The target was the small oxygenase component of the naphthalene 1,2-dioxygenase system from Pseudomonas aeruginosa: MMINIQEDKLVSAHDAEEFLRFFNSGDEALQQEATTLLTREAHLLDIQAYRAWLEHCVDSEVKYQIISRELRSASERRYQLNETMNIFNENYEQLEVRVAHQLDPQNWGNSPKVRFTRFITNIQAAMDENEDLLHIRSNLIVHRARRGNQVDVFYATREDKWKRGEDGARKLVQRLIDYPERTFQTHNVMIFM

The starting design was a 65-residue minibinder with two helices: SKKLVYKYIQIVKENAFENYKEIKKKYDDAGDDKDKKEYYKNMMRRLYKIYVHIIDYLLETLNQL

In silico complex, binder last:
């Protein structure tokens, strides 16, 4: 059954394309596989096992990106000028530097105990046309509790591509992290999303 | 360590430079289209603010070491 959302003027071309990918090509087995992958990843990140995350979840050719597609005005929406603003782009080597920074004992000594709890919802999965990449869309909420009852909540939509490595396990080869931008004081790129 | 913080600051600077250049090109290519020029100008402002916040955070970390 084909769904037509082309007459919905508030829907961007990107959102329509993404919706149709999952509506037309998704299936339950792929969604279950994606859920398993994301659940394992989230558990590693919640316990701050960042080296294990890099080794087991992340492909060496990864492109890890923070973007914004925030709409500015009605005229920008009407003309579909919702271009992607690339905020931060990291490859595997650069992620290793960030991981090393997070694991630095001097940073741990100055940082109070941190508790992470991740919630992953709205998981959708589809294979691309070449059947090599598993496309996964998910919503993520990260709850971070710090000393002094400081609680921060971060949320984003993620657009992933996962591929099979030589050992048959799927690893993350692309993640586009899209979250609401207002001031960067409420969003920290140092948190792995 | 200070070495790791400095290295990460360099990564941030490289990202800022490349991403700013990309938007600046779109701004320049917009020609006489005032709506597109304002759109890309606002994107450059937003990007600048984000990188300032990131660099300030990293410099604060560096000062604690």
């Amino acid at each position: 059954m084909m769904i037509n959302i082309q007459e919905d003027k508030l829907v961007s071309a990107h959102d329509a394309e993404e919706f149709l990918r999952f509506f037309n090509s998704g299936d339950e087995a792929l969604q279950q596989e994606a859920t398993t992958l994301l659940t394992r990843e989230a558990h590693l990140l919640d316990i701050q096992a960042y080296r294990a995350w890099l080794e087991h979840c992340v492909d060496s050719e990864v492109k890890y990106q923070i973007i914004s597609r925030e709409l500015r005005s009605a005229s920008e929406r009407r003309y579909q000028l919702n271009e992607t603003m690339n905020i931060f782009n990291e490859n595997y080597e650069q992620l290793e530097v960030r991981v090393a920074h997070q694991l630095d004992p001097q940073n741990w000594g100055n940082s109070p105990k941190v508790r992470f709890t991740r919630f992953i919802t709205n998981i959708q999965a589809a294979m691309d046309e070449n059947e090599d990449l598993l496309h996964i869309r998910s919503n993520l909420i990260v709850h971070r509790a710090r000393r002094g009852n400081q609680v921060d909540v971060f949320y984003a939509t993620r657009e992933d591509k996962w591929k099979r490595g030589e050992d048959g396990a799927r690893k993350l080869v692309q993640r586009l992290i899209d979250y609401p931008e207002r001031t960067f004081q409420t969003h920290n790129v140092m948190i792995f999303m | 360590s200070k070495k790791l913080v400095y290295k990460y600051i360099q990564i941030v600077k490289e990202n800022a430079f490349e991403n700013y250049k990309e938007i600046k090109k779109k701004y320049d290519d917009a020609g006489d289209d005032k709506d597109k020029k304002e759109y890309y100008k606002n994107m450059m402002r937003r990007l600048y603010k984000i990188y300032v916040h990131i660099i300030d955070y990293l410099l604060e970390t560096l000062n604690q070491l």

The site centred on a target strand, Thr84 to Glu90, offering backbone hydrogen bonds and the hydrophobic Met85, Ile87 and Phe88. Binder helix 1 also lay against the target helix bearing Val97 and His101, while helix 2 reached the acidic Glu70 and Glu83 and the nonpolar Phe184, Val189 and Met190. Throughout, residues numbered up to 65 are the binder's, and higher numbers are the target's. All structures and binding effects described here were computed, not measured.

## Candidate 1

Ile11→Gln/Tyr40→Gln ranked worse than the starting design. Ile11 had rested against target Gln94 and Val97, and Tyr40 had hydrogen-bonded to Glu83. The new complex could not be modelled reliably, so the loss of hydrophobic cover over Val97 was only a possible cause.

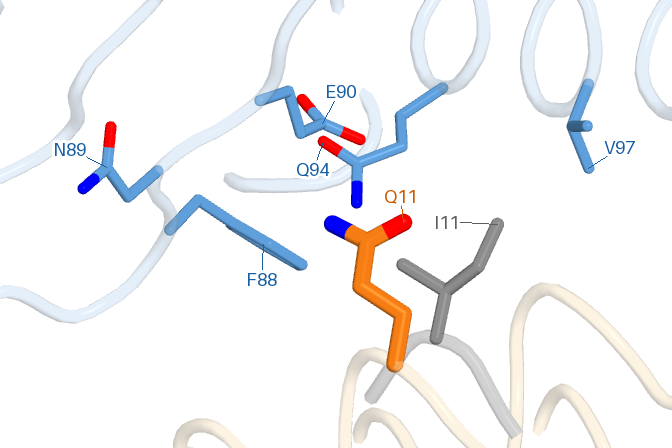
Ile11→Gln near target Gln94 and Val97, with the old side chain gray, the new one orange and target residues blue. Throughout, dashed lines are the polar contacts of just the one model drawn; the text follows the consensus of the predictions, so the two can differ.

## Candidate 2

Ser1→Tyr/Ile11→Phe left predicted binding essentially unchanged. Tyr1 traded a backbone hydrogen bond to target Asp104 for a bond to His101 and broader packing, while Phe11 kept isoleucine's partners. The added aromatic bulk brought no net benefit.

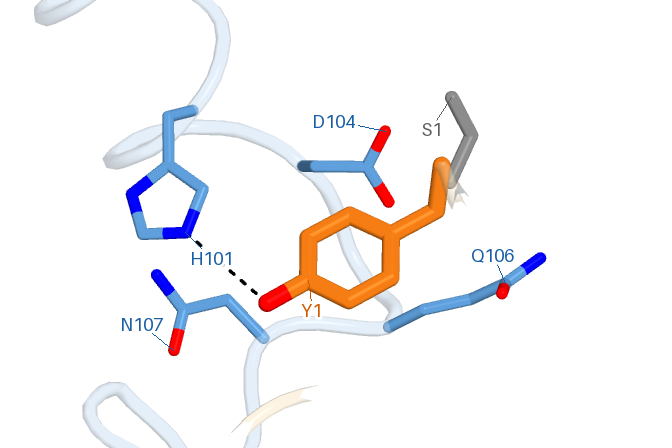
Ser1→Tyr with target His101, Asp104, Gln106 and Asn107.

## Candidate 3

Leu4→Ile/Arg46→Gln/His53→Lys scored about level with the start. Gln46 gave up arginine's salt bridges to target Glu70 and Glu181, but hydrogen-bonded to Glu70 and removed a positive charge near Arg72, which may have compensated. Ile4 reached His101, and Lys53 bonded to the Thr183 backbone.

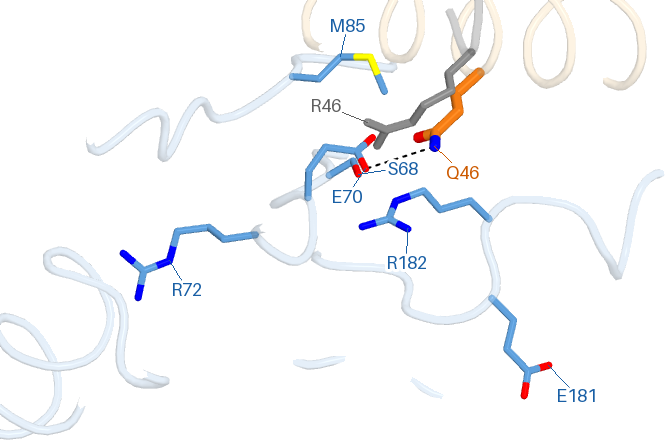
Arg46→Gln with target Glu70, Arg72 and Glu181.

## Candidate 4

Lys7→Tyr/Tyr39→Lys/Asn42→Trp made little difference to the score. Tyr7 still lay on target Val97. Lys39 kept only Glu83 of tyrosine's partners, a loss perhaps offset by Trp42 settling against Glu70 and Glu181.

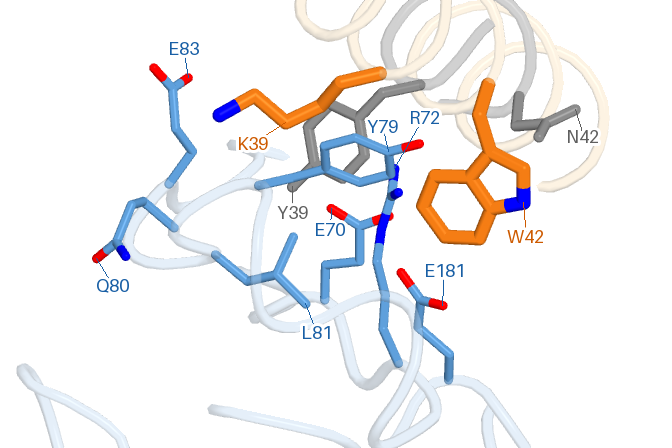
Tyr39→Lys/Asn42→Trp with target Glu70, Glu83 and Glu181.

## Candidate 5

Tyr8→Leu/Asn15→Glu/His53→Arg/Thr61→Ile ranked about the same as the start. Tyr8 had hydrogen-bonded to target Glu90 and Arg98, and Asn15 to the Asn89 backbone, whereas none of the new residues held a lasting contact. The binder sat differently, so the tie said little about those bonds in the original arrangement.

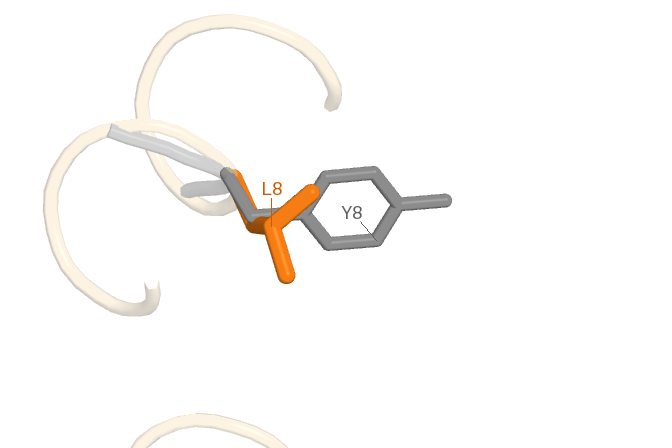
Tyr8→Leu, with the old binder laid onto the new pose.

## Candidate 6

With Ala16→Ser/Tyr51→Phe/His53→Arg, predicted binding was about unchanged. Lacking a hydroxyl, Phe51 lost the hydrogen bond to the target's Ile87 backbone. The binder shifted, and new backbone bonds from Asn15 to Asn86 and Ile87, and from Arg53 to Phe184, may have made up for it.

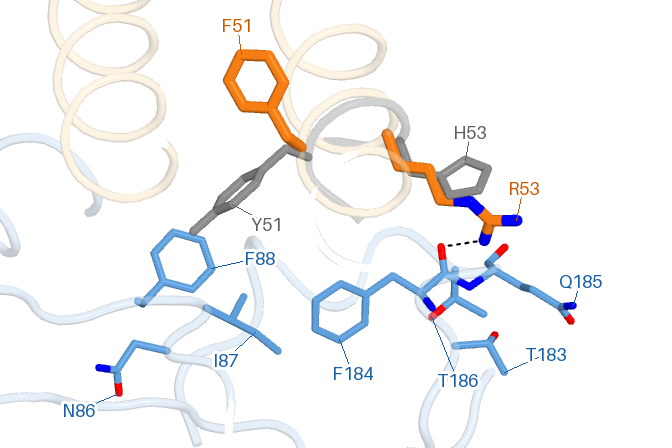
His53→Arg/Tyr51→Phe with target Ile87, Phe184 and Gln185.

## Candidate 7

Asn19→Gln/Leu47→Thr/Gln64→His was probably inferior by the score. Asn19 had bonded to target Asn86 and Asn89, and Leu47 had covered Met85. A smaller, polar threonine might suit methionine less well, but no dependable structure emerged to check this.

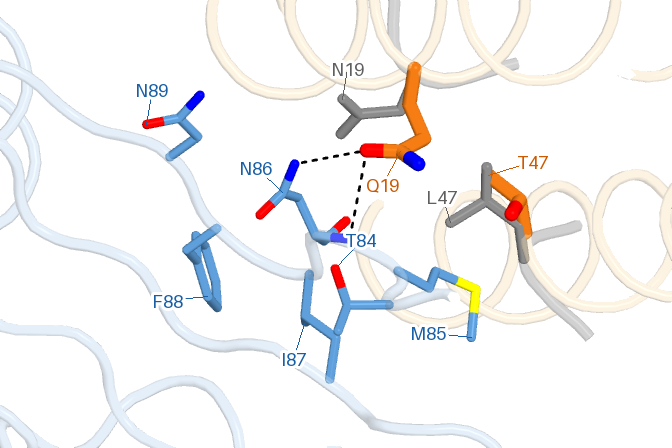
Asn19→Gln/Leu47→Thr with target Met85, Asn86 and Asn89.

## Candidate 8

Lys34→Asp/Ile50→Leu/Thr61→Ile scored below the start, which remained the running best. Of the replaced residues, only Ile50 had been firmly engaged, against target Ile87, Glu181 and Phe184. Leucine's different branching may have fitted poorly, though the binder's placement was too uncertain to tell.

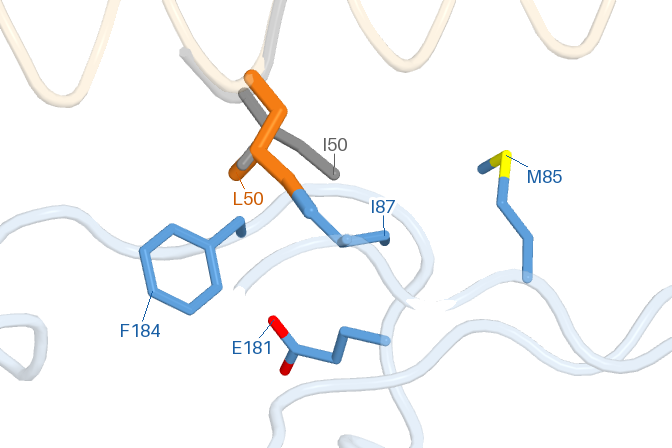
Ile50→Leu with target Ile87, Glu181 and Phe184.

## Candidate 9

Leu4→Ile/Leu65→Gln improved predicted binding and became the running best. Ile4 kept target Ala100 and exchanged Asp104 for His101, plausibly a better neighbour for a hydrocarbon. The terminal Gln65 met Gln106 as leucine had, now polar against polar. Ile4 had appeared in candidate 3 without a gain, and neither replacement was tested alone.

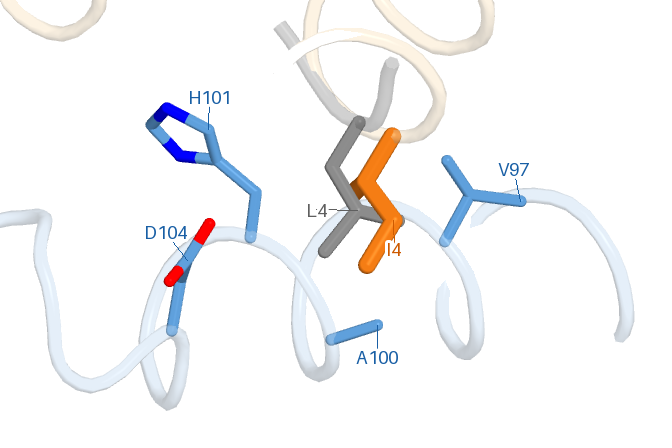
Leu4→Ile with target Ala100, His101 and Asp104.

## Candidate 10

Val5→Asp/Ile11→Val/Thr61→Ile ranked better and was carried forward. Asp5 turned a packing contact with target His101 into a hydrogen bond, despite the like charge of nearby Asp104. Val11 retained Gln94 and Val97, and Ile61 only grazed the target. Tyr8, Tyr57 and Leu58 gained packing, suggesting that both helices sat more snugly.

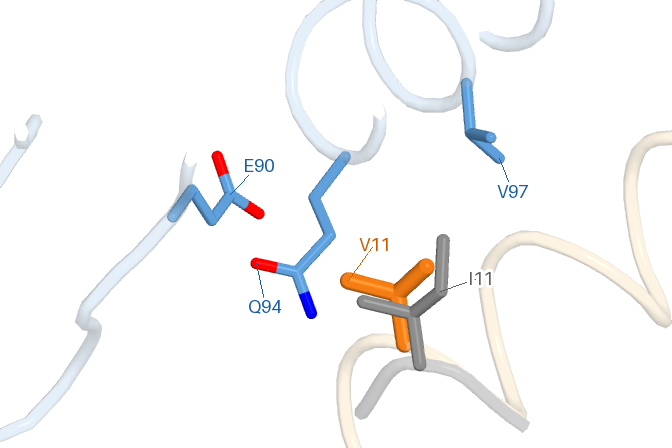
Ile11→Val with target Glu90, Gln94 and Val97.

## Candidate 11

Phe17→Ile/Tyr51→His/His53→Gln roughly tied with the running best and was not kept. His51 preserved the bond to the target's Ile87 backbone, Gln53 added one to Thr186, and Ile17 stayed out of contact. Arg46 lost its salt bridge to Glu181, possibly cancelling any gain.

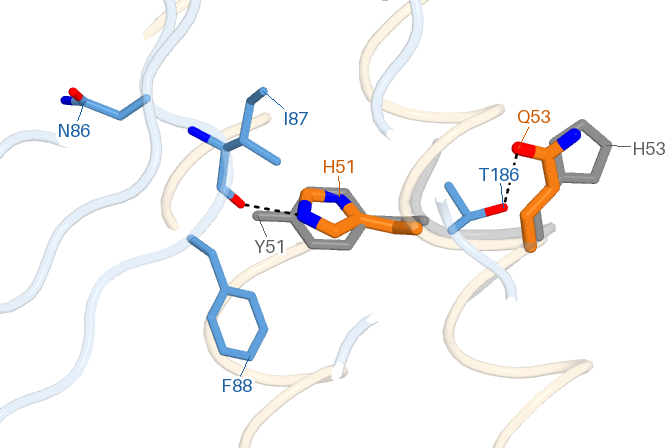
Tyr51→His/His53→Gln with target Ile87 and Thr186.

## Candidate 12

Asn15→Ser/Ile61→Leu was predicted to destabilize the complex greatly. The shorter Ser15 still bonded to the target's Asn89 backbone but no longer nestled against Phe88 and Asn89. Tyr8 lost its bond to Glu90, and Arg46 its salt bridge to Glu70. Leu61's new contact with Met190 apparently could not compensate.

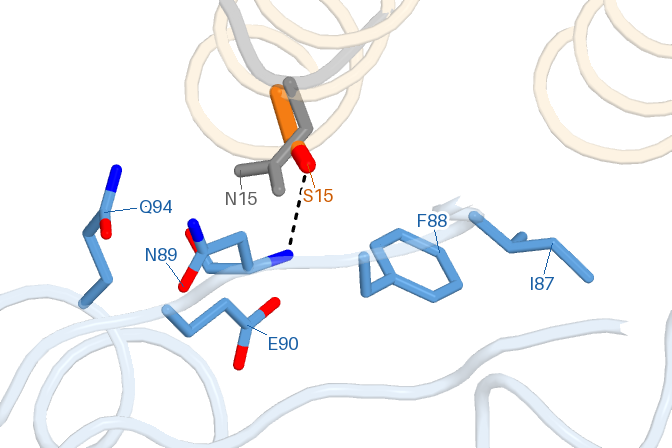
Asn15→Ser with target Phe88, Asn89 and Glu90.

## Candidate 13

Tyr51→Phe/Gln65→Leu scored far below the running best. Leu65 still touched target Gln106, but Phe51 lost the Ile87 backbone bond, and Arg46 lost its salt bridges. Phe51 and Leu65 had coexisted without penalty in candidate 6, so their cost seemed to depend on the surrounding sequence and pose.

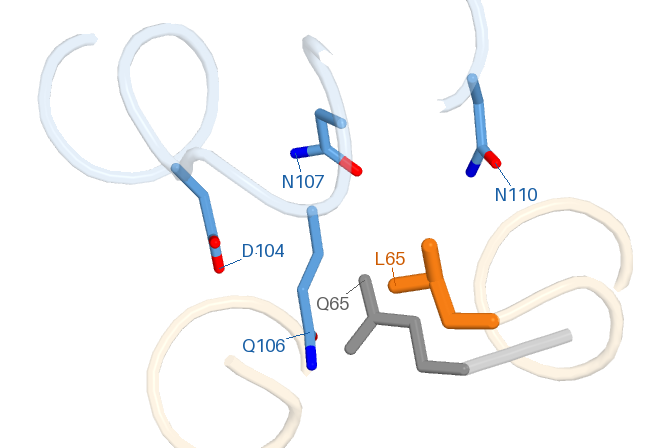
Gln65→Leu with target Gln106 and Asn107.

## Candidate 14

Lys3→Glu/Tyr51→His/His53→Gln/Gln64→Ser was superior by the score and became the running best. His51 held the target's Ile87 backbone, Gln53 lay against Thr186, and Ser64 formed a new hydrogen bond to Trp108. Since His51 and Gln53 had brought no gain in candidate 11, Ser64 was a plausible contributor, although the noncontacting Glu3 could not be excluded.

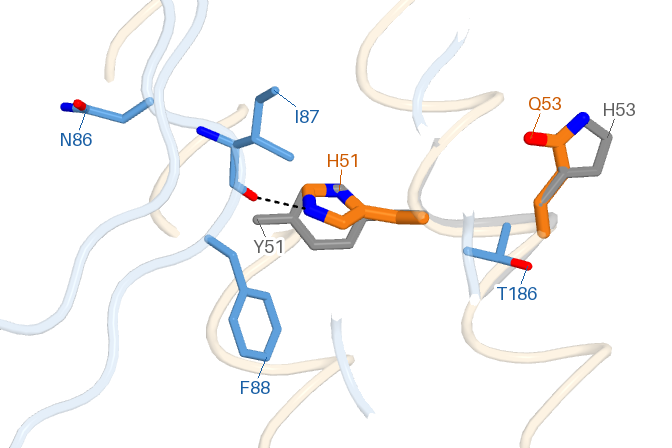
Tyr51→His/His53→Gln with target Ile87, Phe88 and Thr186.

## Candidate 15

Asn15→Val/Lys26→His/Tyr40→His reduced predicted binding. Val15 kept its packing, but its nonpolar side chain could not bond to the target's Asn89 backbone. Target Glu83 lost both the Lys26 salt bridge and the Tyr40 hydrogen bond. Any of these polar losses could have mattered.

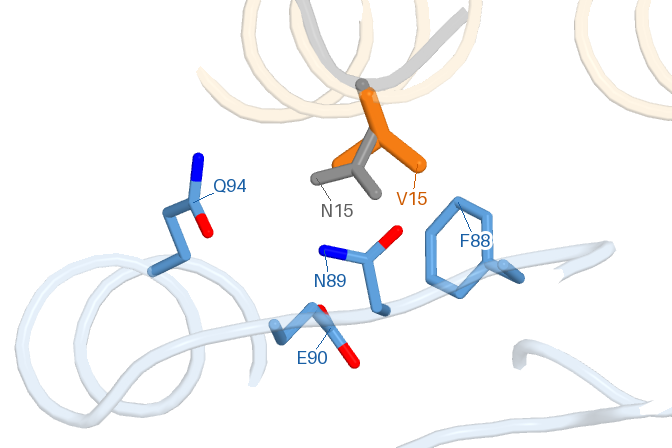
Asn15→Val with target Phe88 and Asn89.

## Candidate 16

Phe17→Ile/Tyr20→Ile/Val52→Ala scored slightly above the running best and replaced it. None of these positions consistently touched the target before or after, so their contacts did not explain the gain. An indirect effect was possible, as Tyr39 and Met43 now leaned on target Glu70.

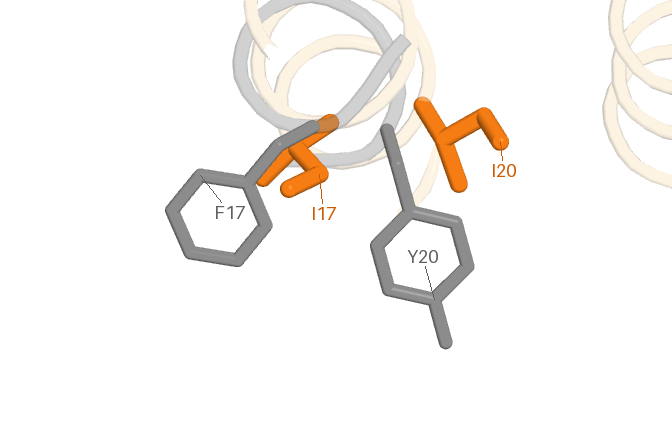
Phe17→Ile/Tyr20→Ile, with no target residue near enough to draw.

## Candidate 17

Arg46→Gly/Ile61→Lys/Gln65→Leu ranked far worse. Arg46 had paired with target Glu70, hydrogen-bonded to Ser68 and the Arg69 and Arg182 backbones, and lain on Met85. Glycine erased that network and also tends to weaken helices. Lys61 lost isoleucine's contact with Trp108 and Leu65 stayed on Gln106, making Gly46 a likely but unproven cause.

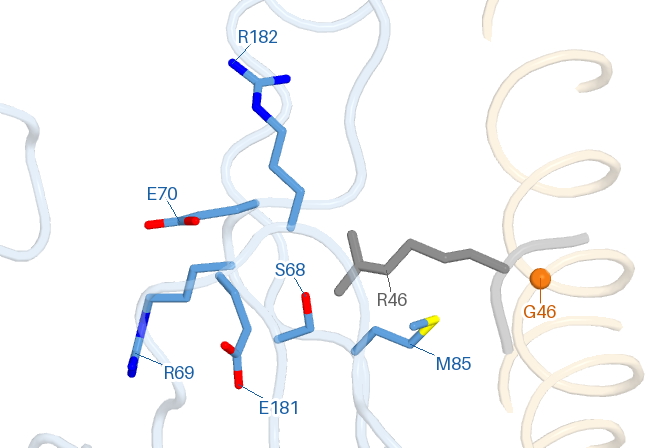
Arg46→Gly with target Ser68, Glu70, Met85 and Arg182.

## Candidate 18

With Lys7→Trp/Ile54→His, predicted binding was sharply reduced. Trp7 remained on target Val97, while His54 kept Phe88 and added Val189. Contact thus persisted, but placing a polar ring among hydrophobic side chains may have been costly. Elsewhere, Asp33 lost a salt bridge to Arg78.

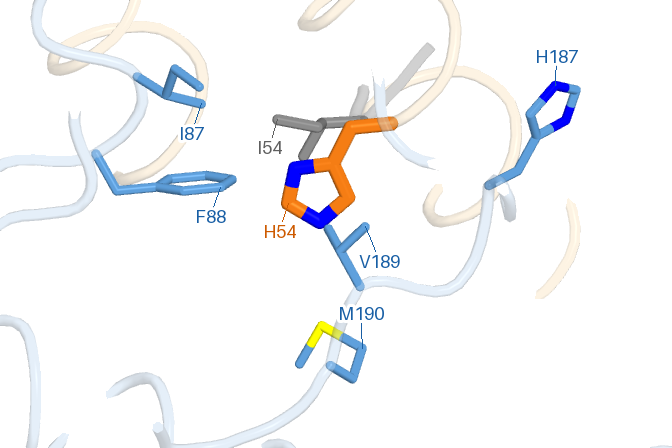
Ile54→His with target Phe88, Val189 and Met190.

## Candidate 19

Glu14→Asp/Asn19→Gly ranked slightly better and was kept. Asp14 merely brushed target Gln94, and Gly19 surrendered bonds to the Asn86 and Ile87 backbones. Removing the side chain may have let the binder settle against the strand, since Asn15 gained packing on Phe88 and His51 on Ile87.

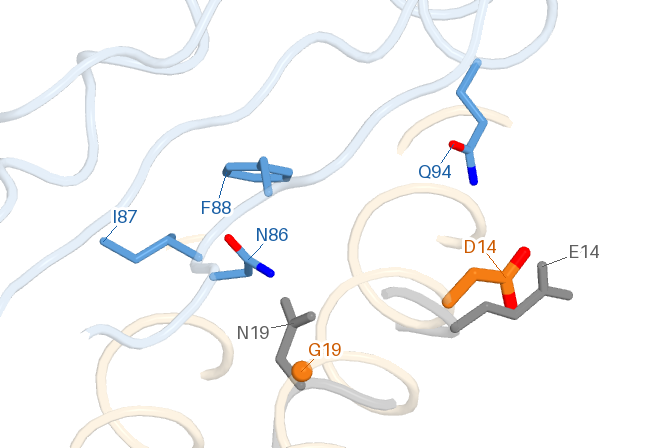
Asn19→Gly/Glu14→Asp with target Asn86, Ile87 and Gln94.

## The design and its lessons

Candidate 19 was the overall best, ranking far better than the start, with a moderately confident predicted interface: SKEIDYKYIQVVKDNAIEGIKEIKKKYDDAGDDKDKKEYYKNMMRRLYKIHAQIIDYLLEILNSQ

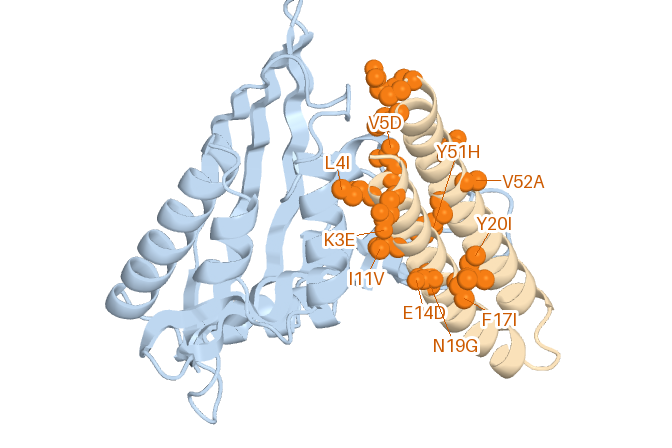
The final complex, with the target pale blue, the binder pale orange and side chains that differ from the start as orange spheres.

The predictions favored a hydrophobic centre, with Met43, Leu47, Ile50, Ile54 and Tyr57 covering target Met85, Ile87, Phe88, Phe184, Val189 and Met190. On helix 1, they favored branched nonpolar residues at 4 and 11 and the aromatic Tyr8 along the target's Val97 helix, with Asp5 bonding to His101.

Around that centre, the better designs carried polar side chains of suitable reach: Asn15 and His51 or Tyr51 for the target strand's backbone, Lys26 and Tyr40 for Glu83, and Arg46 for Ser68 and Glu70, although a hydrogen-bonding Gln46 was tolerated. They also ended in the polar Gln65, while position 19 needed no side chain.

The predictions argued most strongly against combinations that stripped position 46 to glycine, put histidine at 54, shortened Asn15, or removed the hydrogen bond at 51 without compensation. Designs that gave up the Glu83 partners, or carried Gln11 or Leu50, also ranked worse. Because replacements always came in groups, each preference remained an inference.